Nanobody design against a Hyphomonadaceae flavin reductase

The target, flavin reductase from Hyphomonadaceae: MTNDSQSFRAAMAQLGSAVCILSTGGPAGRYGITASAVTAVSDDPPSLIVCVNRNSGANAAIKTNGRLCVNVLSCDQETVSAAFSNPSVVPARRFDTGEWQDSPIGNPVLAETAAYFDCEVDKAVEYGTHTVFFCKALDISVSQATTCLIYQGRAYHKIEGFG

The starting nanobody, numbered sequentially rather than by an antibody scheme: QVQLQESGGGVVGPGGSLRLACAFSGRIDDYFIMAWFRQTPGEERDFVAAINLRNGITSYGDFVEGRFTITRDNAKNTVNLQMNFLKPEDTADYYCAAWNPRYYTKEGVYWGQGTQVTVSS

Predicted structure:
């Protein structure tokens, strides 16, 4: 173990990120995982990337199902974040937290999020310990009534708007 | 309108190998995912392996442990499952399946008739 890994994690912890749930449904079953390694790639076509550890059951499920939803959590959804990042909770039982419904293509979608991107997987690249999934958004929703949940400094933060 | 036909099942001793093939016809295009599942009596079907025909992404069930390889043969319109180091617990009916990830429902999965694999002690 080198100090480079510890320094990398410490620096990444300072980079504030929106907290998301990546959710997938299909023949591999329903899987979901808390993630913040999400960023836009293009707006034509609308696409983003997500990075998922190769050892996660969600990684295999996303590959098998061929699709995923990126659920951008609202500031009030930290309990959902905790449930979907807890390795002690059986994958199917994670969905007992939050209100979920199926999208037209079959992904679980979380209610009351700040936004969601309902996607097909377009490409996957293996890099280091992770797979980078390139996702083409097929359906997008944005809430006007909430702000997103932020993870920074190894703690949750809410952003409050003033309007 | 989509037809799947499995072949290659049979009886083999422990540690042996078999190669399953799934021939597909009809309106299967590059957007489909092709897969293998297996089933023992009284149990639900278990996921074995999948390949996305458009982008080549593959995935495997945990119990495979690197022993099986799924490939596509474009010339023959088949998806093959090479099974090595077979164990008695691999004994099952193996089903080919196909679905379109943009329009999935449980009723929208196409299934073949199955092929029996028996690993005798």

All structures and effects described here are computed predictions, judged at the binding interface rather than measured.

1. The first mutation is N100H, in CDR3, where the asparagine has no persistent contact with the target. Predicted binding is essentially unchanged, and the starting design remains the incumbent. The histidine only grazes target R67, and although binder R102 now rests against target L138, this brings no apparent benefit.

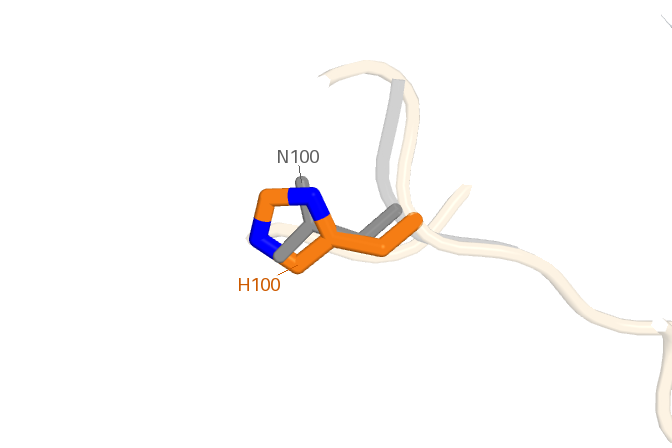
N100H, with no target residue close enough to draw; in all close-ups the old side chain is gray, the new one orange and target residues blue. Dashes in these pictures mark polar contacts in a single prediction; the text counts only contacts that most of the models share.

2. M34I in CDR1 comes with P101V in CDR3. M34 has no lasting target contact, while P101 lies against target G66 and hydrogen-bonds through its backbone to target R67. The pair is predicted to improve binding and becomes the incumbent. I34 also stays off the target, and V101 keeps the G66 packing without the hydrogen bond. The contacts do not explain the gain, and neither mutation can take sole credit.

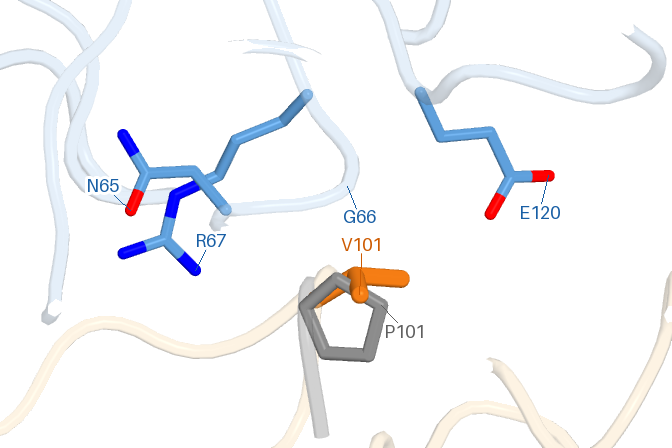
P101V beside target N65, G66, R67 and E120.

3. Y104T shortens a CDR3 tyrosine that, in the incumbent, packs against target G106. The design ranks level, so the tyrosine stays. Threonine merely brushes target P104, I105 and G106, which suggests that the ring's packing contributes little.

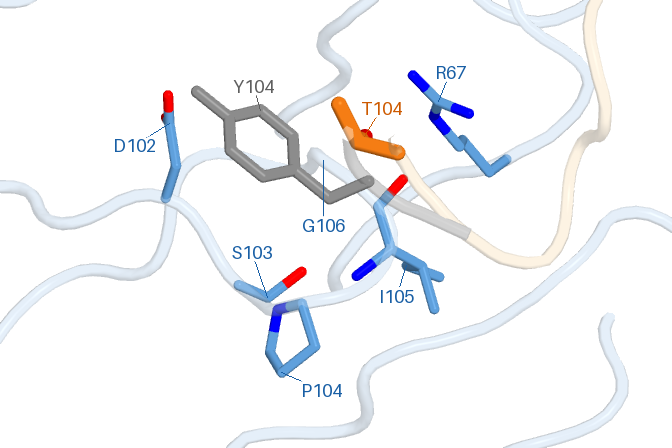
Y104T near target R67 and the D102 to G106 stretch.

4. Y104R replaces the same ring on target G106 with a long, positively charged side chain. No change in affinity is expected, and the incumbent stands. The arginine skims target R67, D102 and P104 to G106 without forming a salt bridge to the aspartate. The position appears tolerant of both size and charge.

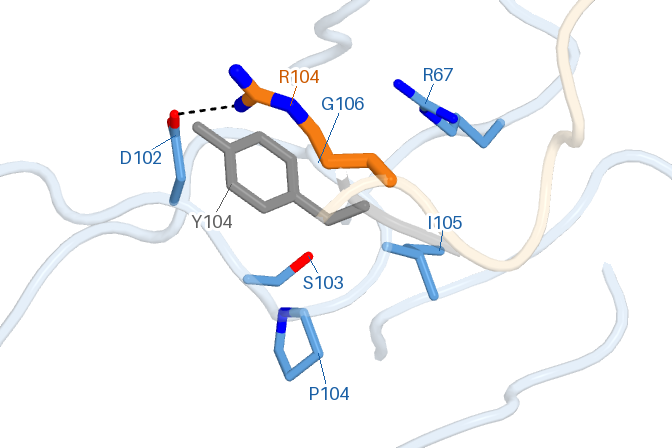
Y104R with target R67 and D102 through G106.

5. R54Y alters a CDR2 arginine that forms salt bridges with target E120 and D122, packs against D122 and hydrogen-bonds to the backbone of target V121. The mutation is expected to reduce affinity and is dropped. Tyrosine manages only a hydrogen bond to D122, and binder W99 loses its packing on target T64. A neutral hydroxyl is probably a poor substitute for a positive charge against this acidic strand.

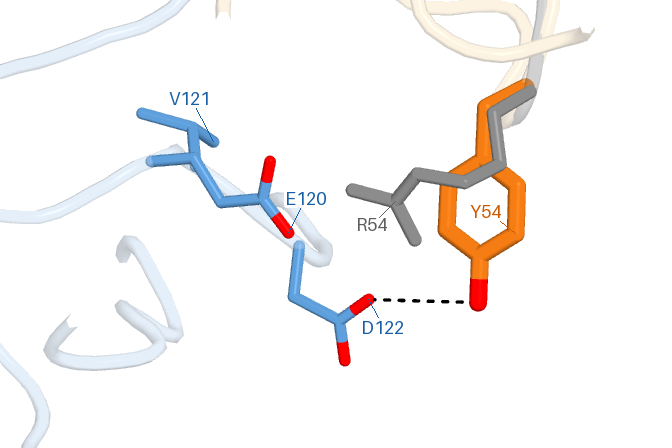
R54Y next to target E120, V121 and D122.

6. I57V in CDR2 is combined with V101N. I57 lies across target K63, K123 and A124, and V101 sits on target G66. This design is predicted to bind much more weakly and is discarded. The shorter V57 no longer reaches K123. N101 keeps the G66 packing and hydrogen-bonds to the G66 backbone and to target R67, while binder T105 gains packing and a backbone hydrogen bond at target P104. The new polar contacts may not repay the loss of nonpolar surface, though either mutation could be responsible.

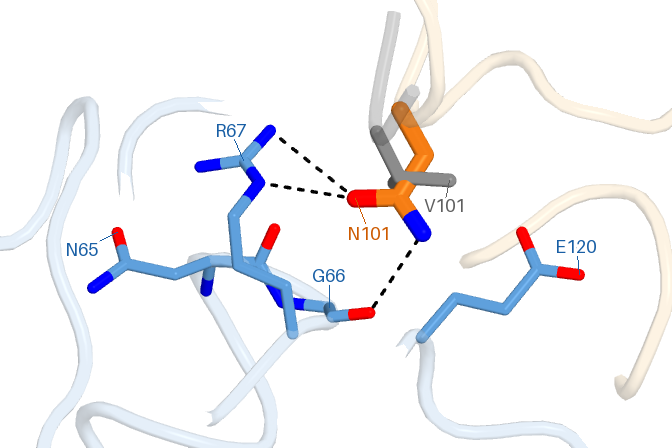
V101N among target N65, G66, R67 and E120.

7. N100T changes an asparagine whose backbone, in this incumbent, hydrogen-bonds to target R67. It ranks far lower and is not kept. Threonine hardly reaches R67, and binder R102 loses its salt bridge to target E120 while moving away from the like-charged target K136. Binder Y103 picks up target P104, I105 and D118. Such scattered changes suggest that the β-branched residue reshapes CDR3, at the expense of more useful contacts.

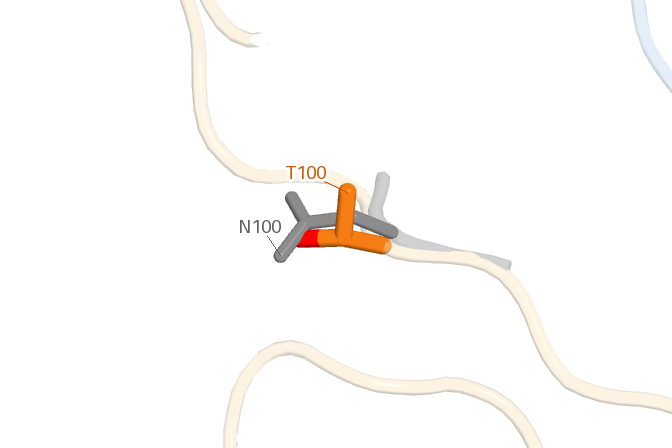
N100T, with no target residue near enough to show.

8. N100R and K106P arrive together in CDR3. N100 has its backbone hydrogen bond to target R67, and binder K106 makes no regular target contact. The combination is predicted to impair binding, leaving the incumbent in place. R100 preserves the hydrogen bond and P106 stays clear of the target, so the contacts offer no explanation. Proline could constrain the loop unfavorably, but its effect cannot be separated from the arginine's.

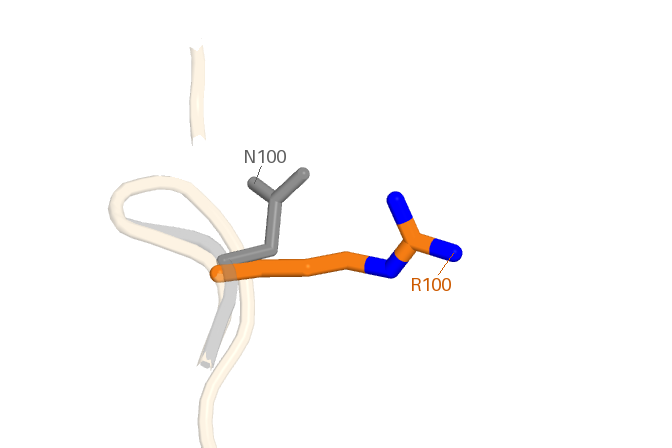
N100R, with no target residue within drawing range.

9. I33Y in CDR1 is paired with Y104N. I33 only skirts target K63 to G66, and Y104 rests on target G106. The pair is expected to reduce affinity sharply and is set aside. Y33 hydrogen-bonds to the target K63 backbone and packs against T64 and G66, while N104 keeps G106 and adds a main-chain hydrogen bond with target P104. Since position 104 has tolerated other residues, crowding by the ring at 33 is a plausible cause, but it is not tested alone.

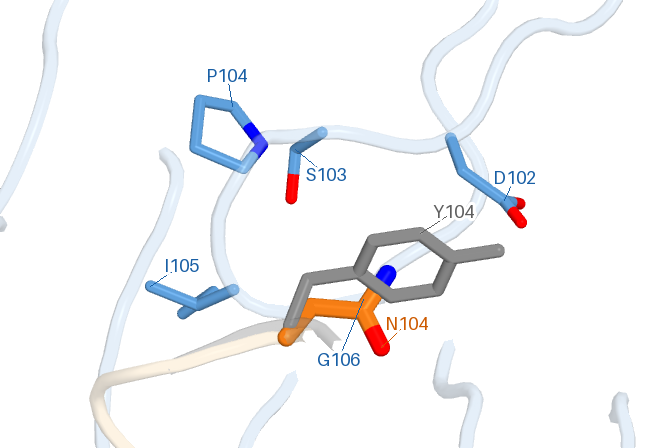
Y104N alongside target D102 to G106.

10. N100H returns, now with I34 and V101 present and the N100 backbone bonded to target R67. It is predicted to bind more tightly and becomes the incumbent. H100 keeps that hydrogen bond, and binder R54 actually loses its salt bridge to target E120, so the contacts do not account for the improvement. The contrast with round 1 suggests that the effect depends on its neighbors, perhaps through the shape of CDR3.

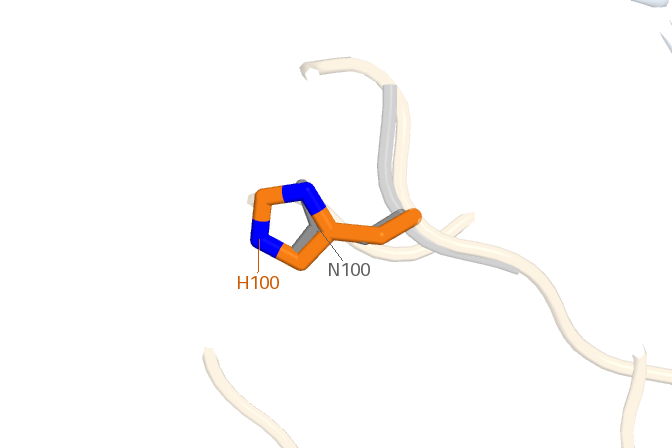
N100H, with no target residue close enough to appear.

11. Y104W enlarges a ring that now lies against target G26 and P27. The ranking holds steady, and tyrosine is retained. Tryptophan keeps that packing and extends to target R67 and G106, so covering more of this surface seems to earn little.

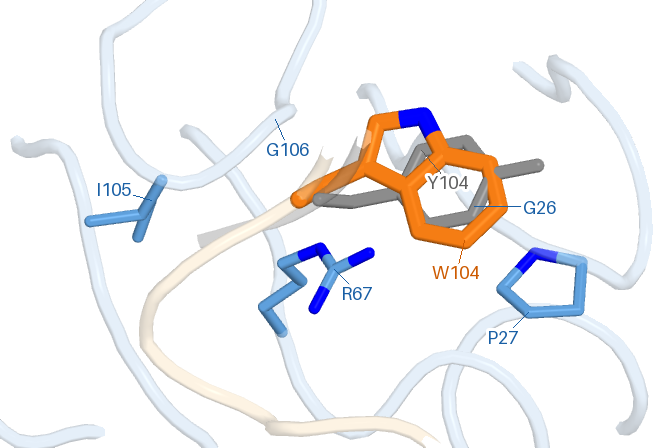
Y104W with target G26, P27, R67, I105 and G106.

12. R54Y is tried with V101A. Here R54 is salt-bridged to target D122, and V101 both packs on target G66 and has a backbone hydrogen bond to target R67. The design ranks much lower, and neither mutation is carried forward. Y54 again trades the salt bridge for a hydrogen bond, while A101 keeps its backbone bond but loses G66. The drop exceeds that for R54Y alone, hinting that valine's packing matters, although the background has also changed.

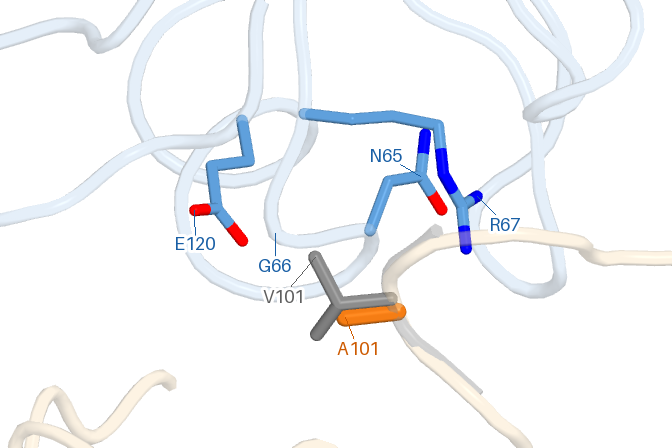
V101A beside target N65, G66, R67 and E120.

13. Y103R replaces a CDR3 tyrosine that has only glancing contact with target R67, P104 and I105. It is expected to enhance affinity and gives a new incumbent. The arginine itself has no stable target contact, but binder T105 gains a hydrogen bond to the target P104 backbone as H100 loses its own to R67. The benefit is probably indirect, with the loop settling differently once the ring is gone.

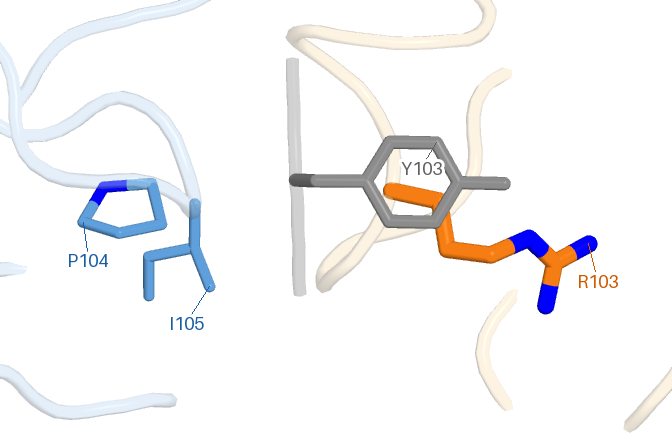
Y103R near target P104 and I105.

14. T105N changes the CDR3 threonine that hydrogen-bonds to the backbone of target P104. Predicted affinity stays about the same, so T105 remains. Asparagine bonds to target R67 instead, and binder V101 gains packing against that arginine. One polar contact appears to stand in for the other.

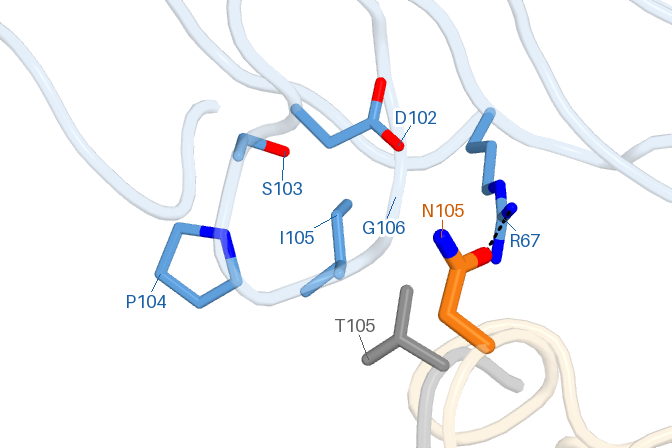
T105N with target R67 and D102 through G106.

15. I57D puts a carboxylate in place of the isoleucine lying on target K63, K123 and A124. It is predicted to impair binding severely and is rejected. The aspartate's position cannot be modelled reliably, so no new contacts can be assigned. Despite their charge, the lysines probably present their aliphatic stems here, forming with A124 a surface suited to a hydrophobic partner.

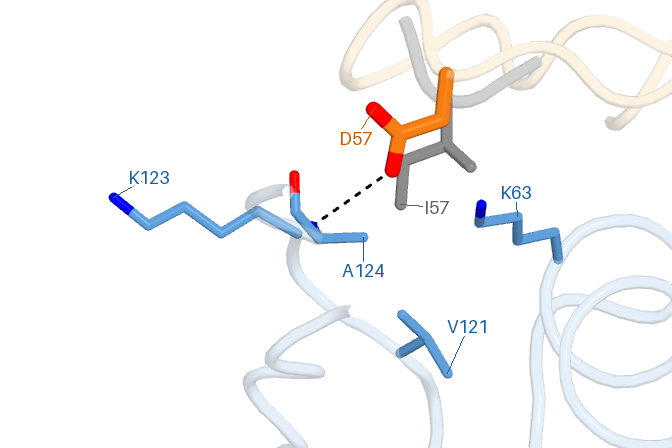
I57D among target K63, V121, K123 and A124.

16. R54N accompanies V101Y. R54 packs and forms a salt bridge with target D122 and hydrogen-bonds to the target V121 backbone, while V101 contacts target G66 and R67. The pair is predicted to bind more weakly, and the incumbent is unchanged. N54 scarcely reaches D122, and Y101 leaves G66 and R67 to lie against target E120. Losing the charge fits the earlier results at 54, but the tyrosine may contribute too.

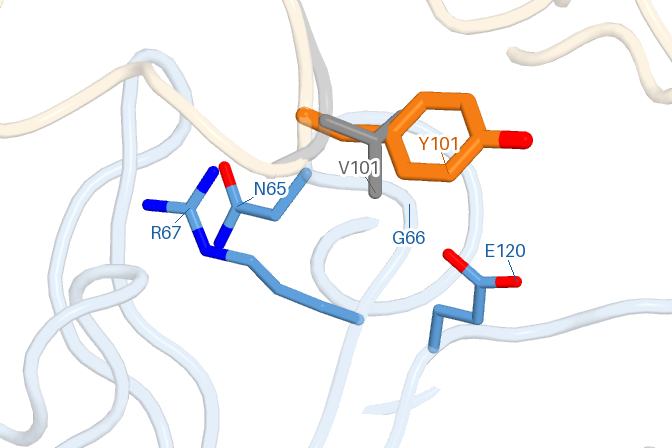
V101Y with target N65, G66, R67 and E120.

The best design overall is the incumbent from round 13, carrying M34I, N100H, P101V and Y103R. It has a confidently modelled interface and is predicted to bind much more tightly than the starting nanobody.

Final sequence: QVQLQESGGGVVGPGGSLRLACAFSGRIDDYFIIAWFRQTPGEERDFVAAINLRNGITSYGDFVEGRFTITRDNAKNTVNLQMNFLKPEDTADYYCAAWHVRRYTKEGVYWGQGTQVTVSS

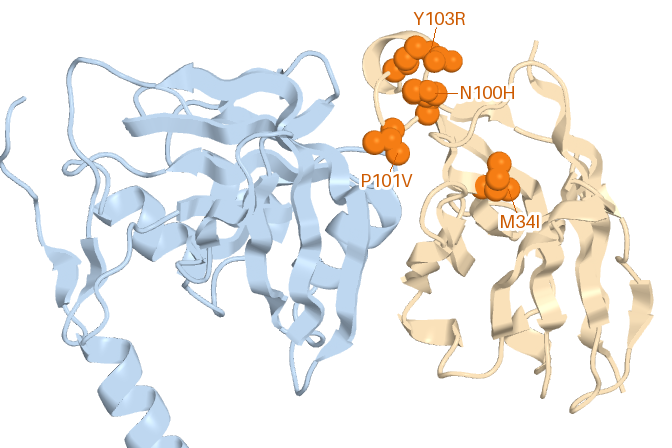
The final complex, with the target pale blue, the binder pale orange and side chains that differ from the start as orange spheres.

Against this target, the predictions favor a CDR2 that matches the E120 to A124 strand: arginine at binder position 54 for target D122, and hydrophobic isoleucine at 57 across target K63, K123 and A124. The final model also has binder N55 hydrogen-bonding to the strand's backbone, binder F47, S59 and W99 gathered around target T64, and binder R102 salt-bridged to target E120, though none of these binder positions is varied.

In CDR3, the favored combination is a compact, nonpolar valine at 101 on target G66, with histidine at 100 and arginine at 103, both apparently acting indirectly. Position 104 accepts varied side chains, and 105 takes either threonine or asparagine. The predictions argue against neutralizing 54, placing an acid at 57 or putting threonine at 100, and, less certainly, against a bulky ring at 33. Extra contacts alone are no sign of better predicted binding.